The target was a Fis family transcriptional regulator from Burkholderia, possibly just one domain of the full protein. The site was a mostly helical surface mixing aromatic and aliphatic side chains with polar and charged ones.

Target sequence: MKPRKIVARSKFDLLPLPAADRDRISLECHLALCTLQAGQGDRHTLVGLTHALVAAYFLLEAGVEDGPESRDTFTAAQEAINQCDSGAIVDGRCAPATATSTAAIGGLLALYDRQLRRAPRSTVAQVVGQVDAYWRKSGGATSEGESRAARAGA

The starting binder was a nanobody (VHH): EVQLVESGGGLVQAGGSLRLFCAASGFEDSFYSMAWLRQAPGKRREWVAYINFIGYTKYADSVRDRFTISRDNAKNTVSLQMNSLKPEDTAIYFCAAAYTNPGMTVPREEEYDHWGQGTQVTVSS

All structures and binding changes here were computed, and none was measured. Numbering runs sequentially along each chain, with no antibody scheme. Edits always refer to the binder, and each candidate was compared with the best design so far, called the reference.

The first candidate was F53A+G55Y+G103Y. In CDR2, binder Phe53 lay against target Tyr57, Phe58 and Tyr134 and made a backbone hydrogen bond to Tyr57. Binder Gly55 grazed target Thr75, and Gly103 in CDR3 grazed target Thr50, Gln78 and Asn82. The candidate underperformed badly in silico, with no reliable pose. Removing a well-packed ring and crowding two glycine positions were both plausible causes.

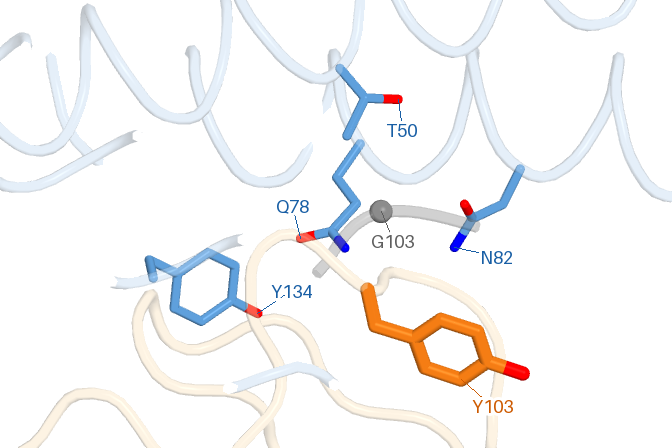
G103Y laid onto the reference pose, with the old residue in gray, the new side chain in orange and target Thr50, Gln78, Asn82 and Tyr134 in blue. These views use one predicted model apiece and draw its polar contacts as dashes; only those that persist from model to model count as bonds in the text.

F31V+I54T+P102M changed all three CDRs. Binder Phe31 rested on target Phe58 and Tyr134, and binder Ile54 on target Tyr57. Binder Pro102 contacted target Val54 and Tyr134, with a backbone hydrogen bond to Gln78. The modelled interaction got much weaker, and the nanobody could not be placed with confidence. The edits may have removed nonpolar surface while loosening a loop shape held by proline.

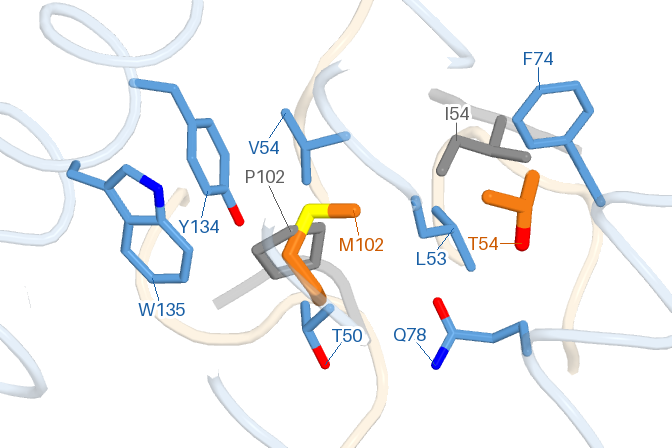
P102M and I54T, with target Leu53, Val54, Phe74, Gln78 and Tyr134.

I54L+G55Y+P102S revisited the binder positions beside target Tyr57, Thr75 and the Val54/Tyr134 patch, respectively. It was predicted to bind far more weakly. No dependable pose emerged, though I would again suspect loop geometry, since both a glycine and a proline were replaced.

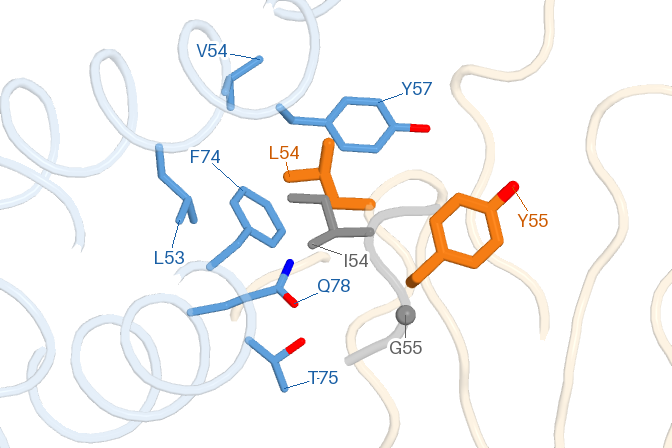
I54L and G55Y, with target Leu53, Tyr57, Phe74 and Thr75.

Next came D29E+Y56D. Binder Asp29 formed a salt bridge with target Lys137, while binder Tyr56 lay over target Gln78 and Glu79 and hydrogen bonded to Glu79 and Asn82. The modelled interface deteriorated sharply, leaving no trustworthy contacts to inspect. An aspartate near target Glu79 could have added repulsion on top of losing the ring.

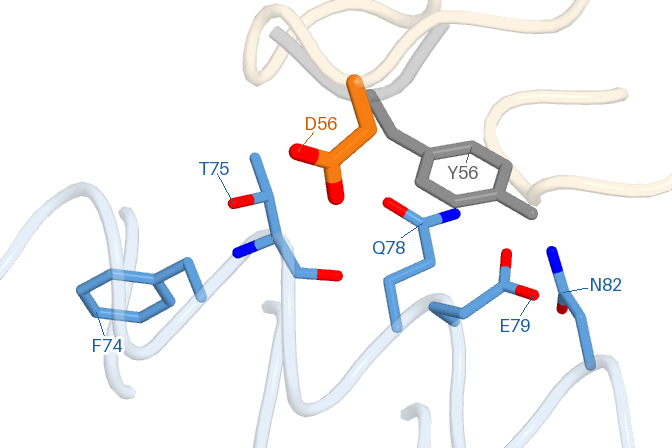
Y56D laid onto the reference pose, with target Thr75, Gln78, Glu79 and Asn82.

Y56R+Y99L put a positive charge in place of the same tyrosine and replaced binder Tyr99, which leaned on target Lys137. The pair was predicted to diminish binding greatly, and the pose was unresolved. A charge complementary to target Glu79 was apparently not enough to offset the loss of two aromatic contacts.

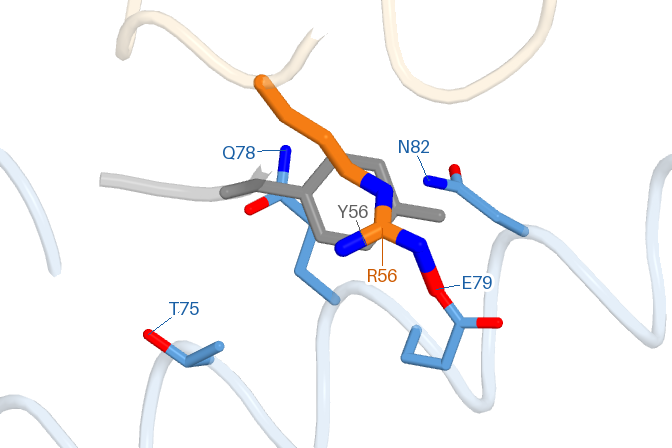
Y56R, with target Thr75, Gln78, Glu79 and Asn82.

S30R+N101I+T105G was also made on the starting design. Binder Ser30 had no lasting contact, Asn101 brushed target Tyr134, Trp135 and Ser138, and binder Thr105 brushed target Asn82 and Asp85. This candidate outperformed the start in silico and became the reference. The new Arg30 formed a salt bridge with target Glu61, and binder Ile101 settled against target Thr50, Trp135 and Ser138. Binder Gly105 only skimmed target Asn82. The added charge pair and nonpolar packing probably helped, although their shares could not be separated.

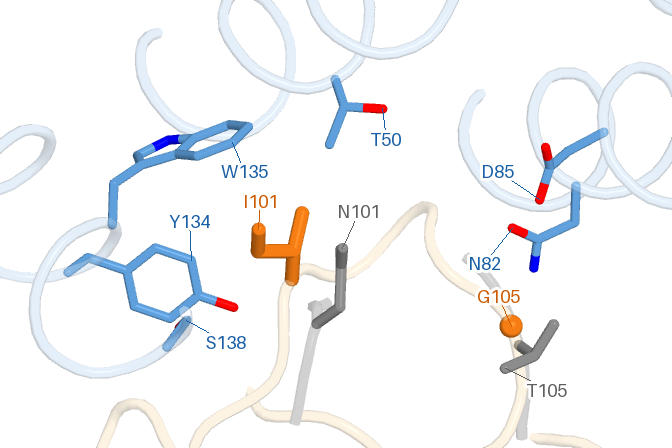
N101I and T105G, with target Thr50, Asn82, Asp85, Trp135 and Ser138.

F31W+Y56N+R108F enlarged the binder ring facing target Phe58 and Tyr134, shortened the residue over target Gln78 and Glu79, and replaced binder Arg108, which had no regular partner. The modelled interaction got weaker. Binder Trp31 kept the same neighbours and Phe108 reached target Arg151 and Ala152, but binder Asn56 retained only the contact with target Gln78. Losing the tyrosine's hydrogen bonds may have outweighed the new packing.

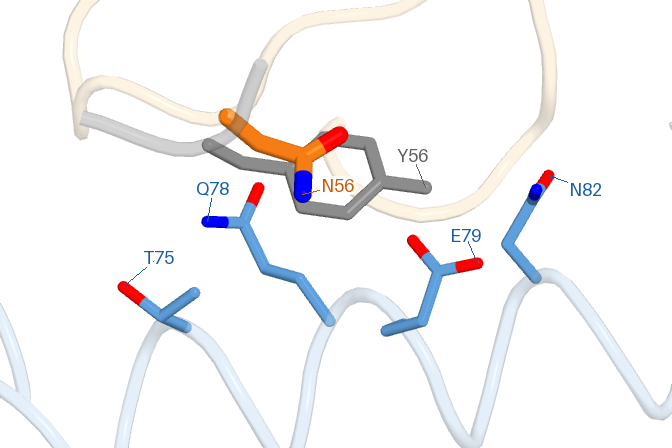
Y56N, with target Thr75, Gln78, Glu79 and Asn82.

F31I+Y99D+D113T changed that CDR1 ring again, along with two CDR3 residues. Binder Tyr99 now contacted target Lys137 and Ser138, with a backbone hydrogen bond to Arg148, and binder Asp113 just reached target Ala141. The candidate was predicted to bind more weakly, and its pose shifted. Binder Ile31 kept its aromatic partners, Asp99 made a backbone hydrogen bond to target Ser138, and binder Thr113 had no stable contact. Binder Ile101 gained target Tyr134, but binder Asp29 lost its salt bridge. The tyrosine may have helped hold the original orientation.

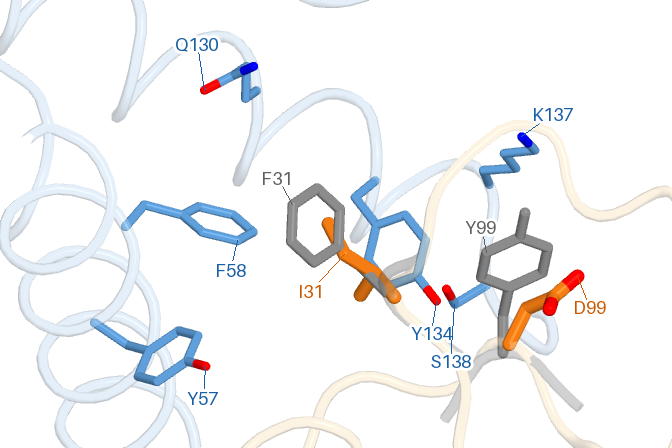
F31I and Y99D, with target Phe58, Tyr134, Lys137 and Ser138.

T100S+G103V+M104L lay entirely in CDR3. Binder Thr100 made a backbone hydrogen bond to target Tyr134. Binder Gly103 sat loosely by target Thr50, Gln78, Ile81, Asn82 and Asp85, and binder Met104 by target Arg43 and Asn82. The modelled interface improved, and all three edits were carried forward. Ser100 kept the binder's backbone bond, and Val103 fitted against target Thr50 and Ile81. Binder Leu104 met target Arg148, Ala149 and Ala152, while binder Pro102 gained target Thr50. Filling underused space was the likely benefit.

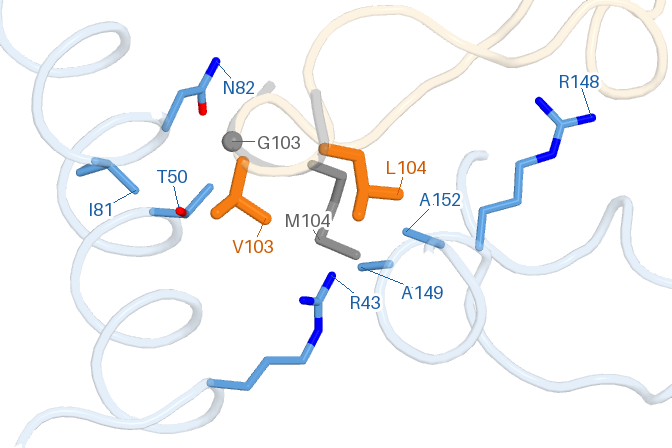
G103V and M104L, with target Thr50, Ile81, Arg148, Ala149 and Ala152.

D29R+E111D+D113E altered three binder acids. Asp29 paired with target Lys137, and the other two engaged target Arg148, Glu111 through packing and a backbone hydrogen bond and Asp113 through a salt bridge. The set was predicted to diminish binding. In a shifted pose, binder Arg29 and Asp111 had no persistent partners, and Glu113 only grazed target Lys137. Binder Leu104 gained target Leu46, but binder Tyr99 and Ile101 both left target Ser138. Charge and side-chain reach may both have mattered.

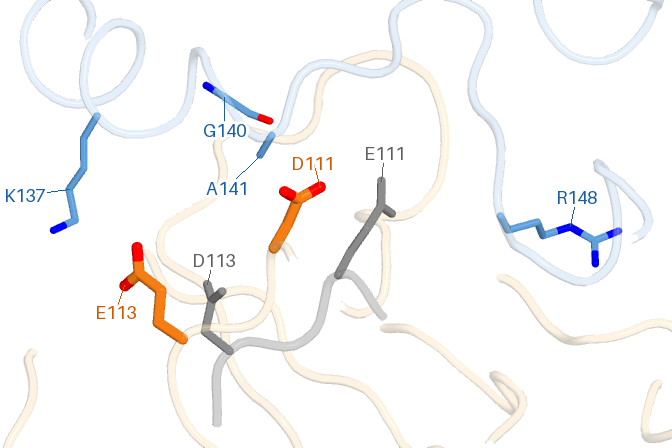
E111D and D113E, with target Lys137, Gly140, Ala141 and Arg148.

Y99W+V103S+D113Y replaced the tyrosine on target Lys137 and Ser138, the valine on target Thr50 and Ile81, and the aspartate paired with target Arg148. It underperformed the reference by a wide margin in silico. Binder Ser103 kept the valine's neighbours and even hydrogen bonded to target Thr50. However, binder Trp99 retained only target Lys137, binder Tyr113 made no lasting contact, and binder Pro102 and Leu104 lost some packing. The new hydrogen bond apparently could not offset losses across the loop.

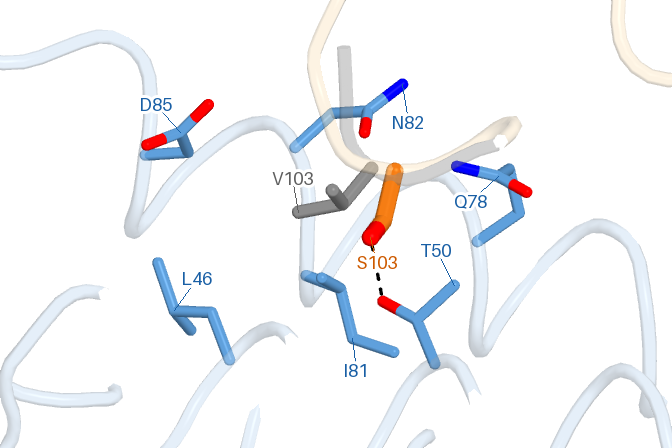
V103S, with target Leu46, Thr50, Gln78 and Ile81.

Y99R+V103F+E111D changed the same tyrosine and valine, plus the glutamate lying against target Arg148. The modelled interface deteriorated. Binder Arg99 contacted target Lys137 and hydrogen bonded to its backbone, and binder Phe103 added target Asp85 to the valine's partners. Binder Asp111 merely brushed target Arg151. Weaker engagement of target Arg148 was a possible cause, as was binder Pro102 losing its packing against target Gln78.

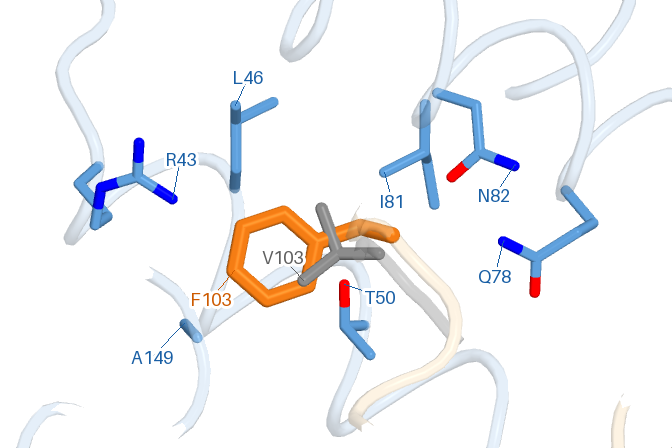
V103F, with target Arg43, Leu46, Thr50 and Ile81.

In G105Y+E111S, binder Gly105 had no consistent contact, while Glu111 was again the residue on target Arg148. Predicted binding was weaker, and the pose moved. Binder Tyr105 hydrogen bonded to target Arg43 and touched Thr142 and Glu144, but binder Ser111 was disengaged and Pro102 lost packing against target Thr50 and Gln78. New contacts at the edge seemed a poor trade for established ones.

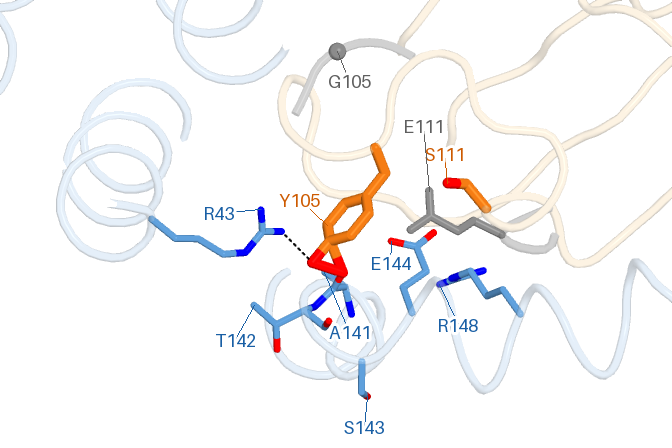
G105Y and E111S, with the reference laid onto the new pose beside target Arg43, Thr142, Glu144 and Arg148.

R30K+I101S+V103F edited the arginine paired with target Glu61, the isoleucine on target Trp135 and Ser138, and the valine on target Thr50 and Ile81. The modelled interaction got far weaker. Neither Lys30 nor Ser101 of the binder held a contact, and Phe103 kept only target Thr50. Binder Phe31 gained target Ala133, but binder Tyr99 and Pro102 lost contacts. Giving up the salt bridge together with CDR3 packing probably accounted for the drop.

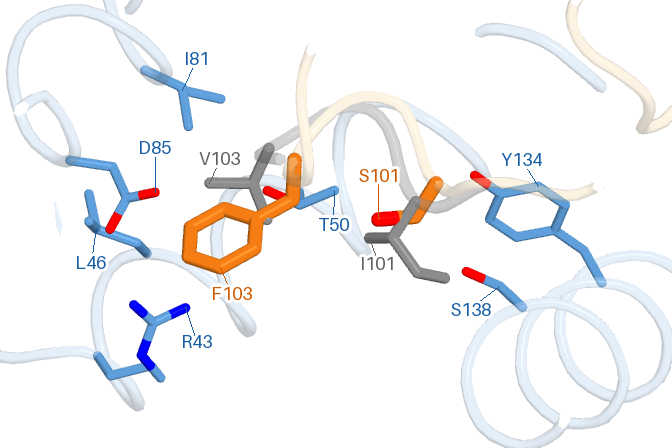
V103F and I101S, with target Thr50, Ile81, Tyr134 and Ser138.

I54F+Y56L+I101Y followed. Binder Ile54 by now nestled among target Leu53, Tyr57 and Phe74. Binder Tyr56 still bonded to target Glu79 and Asn82, and binder Ile101 rested on target Trp135 and Ser138. This combination was predicted to bind much more weakly and gave no convincing pose. The rings may have been too large for the isoleucine sites, and leucine had no hydroxyl to offer.

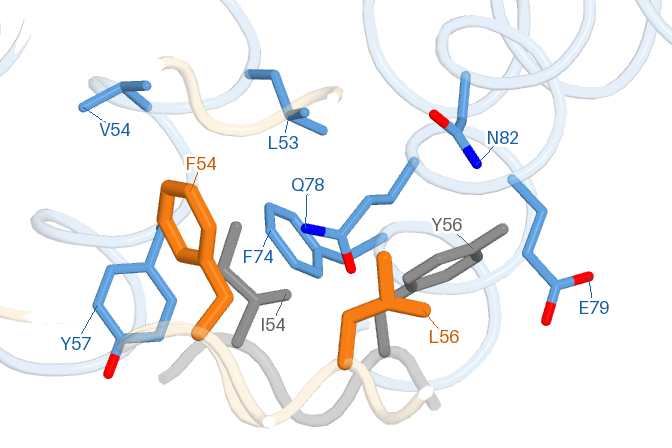
I54F and Y56L, with target Leu53, Tyr57, Phe74, Gln78 and Glu79.

F31L+L104E replaced the ring on target Phe58 and Tyr134 and the leucine on target Arg148, Ala149 and Ala152. The pair was predicted to boost binding, giving a new reference. Binder Leu31 kept both aromatic partners, and Glu104 lay along target Arg148 and formed a salt bridge with it. Binder Pro102 gained target Leu53, and both it and binder Val103 gained backbone hydrogen bonds to target Asn82. Binder Tyr56 and Glu111 lost their hydrogen bonds to target Asn82 and Arg148, respectively. The new charge pair was an appealing explanation, though neither edit was tested alone.

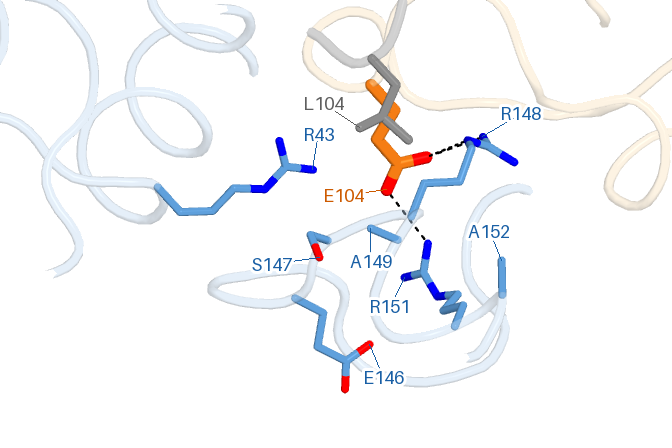
L104E, with target Arg43, Arg148, Ala149 and Ala152.

F53M+V103E+E104N changed the ring on target Tyr57, Phe58 and Tyr134, the valine now surrounded by target Arg43, Leu46, Thr50 and Ile81, and the glutamate paired with target Arg148. The modelled interface deteriorated severely, and no pose could be trusted. Possible reasons included the lost ring, the lost salt bridge and a charge placed in a partly nonpolar spot.

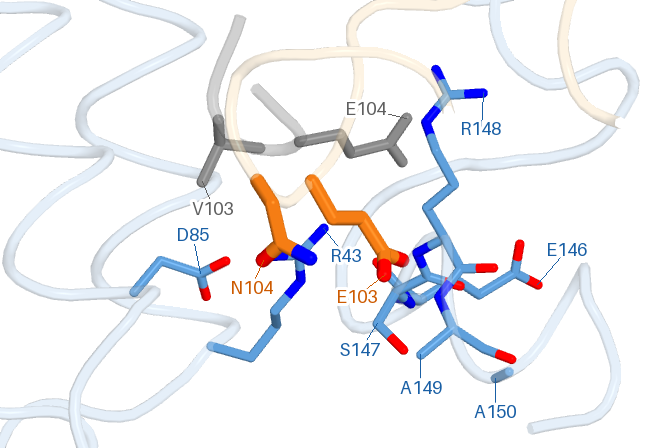
V103E and E104N laid onto the reference pose, with target Arg43, Asp85, Glu146 and Arg148.

The best design overall was the one produced by F31L+L104E. Relative to the start it carried S30R+F31L+T100S+N101I+G103V+M104E+T105G, and it was predicted to bind far more tightly, with a confidently modelled interface.

Final sequence: EVQLVESGGGLVQAGGSLRLFCAASGFEDRLYSMAWLRQAPGKRREWVAYINFIGYTKYADSVRDRFTISRDNAKNTVSLQMNSLKPEDTAIYFCAAAYSIPVEGVPREEEYDHWGQGTQVTVSS

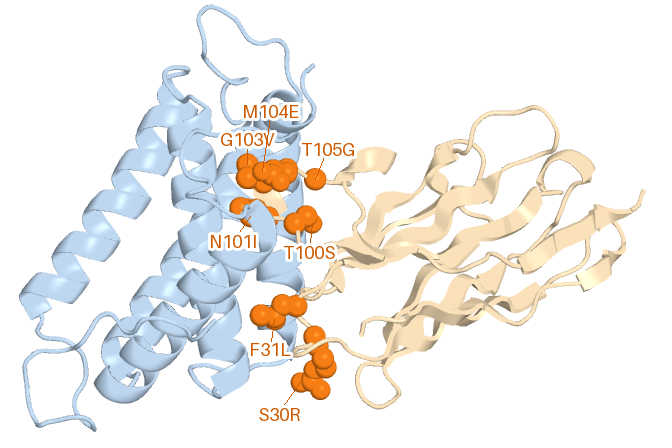
The whole final complex, with the target in pale blue, the binder in pale orange and the side chains that differ from the start as orange spheres.

Because edits always came in groups, preferences at single positions remained inferences. The predictions favored a nonpolar core, with binder Leu31, Phe53 and Ile54 covering the patch around target Tyr57, Phe58 and Tyr134. In CDR3 they favored binder Ile101 against target Trp135, proline at binder position 102, and a compact valine at 103 against target Thr50 and Ile81. Backbone hydrogen bonds tied this stretch to target Gln78, Asn82 and Tyr134.

Around that core, the predictions favored binder Tyr56 over target Gln78 and Glu79, and binder Tyr99 over target Lys137 and Ser138. They also favored matched charges: binder Glu28 and Asp29 with target Lys137, binder Glu104 and Glu111 with target Arg148, and binder Lys58 with target Glu79. Binder Arg30 was retained, although its salt bridge was not among the final contacts.

On the binder side, the predictions disfavored every combination that replaced Phe53, Ile54, Tyr56, Tyr99 or Pro102, shortened Glu111, or put an aromatic, polar or acidic side chain at 103. They favored building on loosely engaged positions while keeping the existing packing and charge pairs largely intact.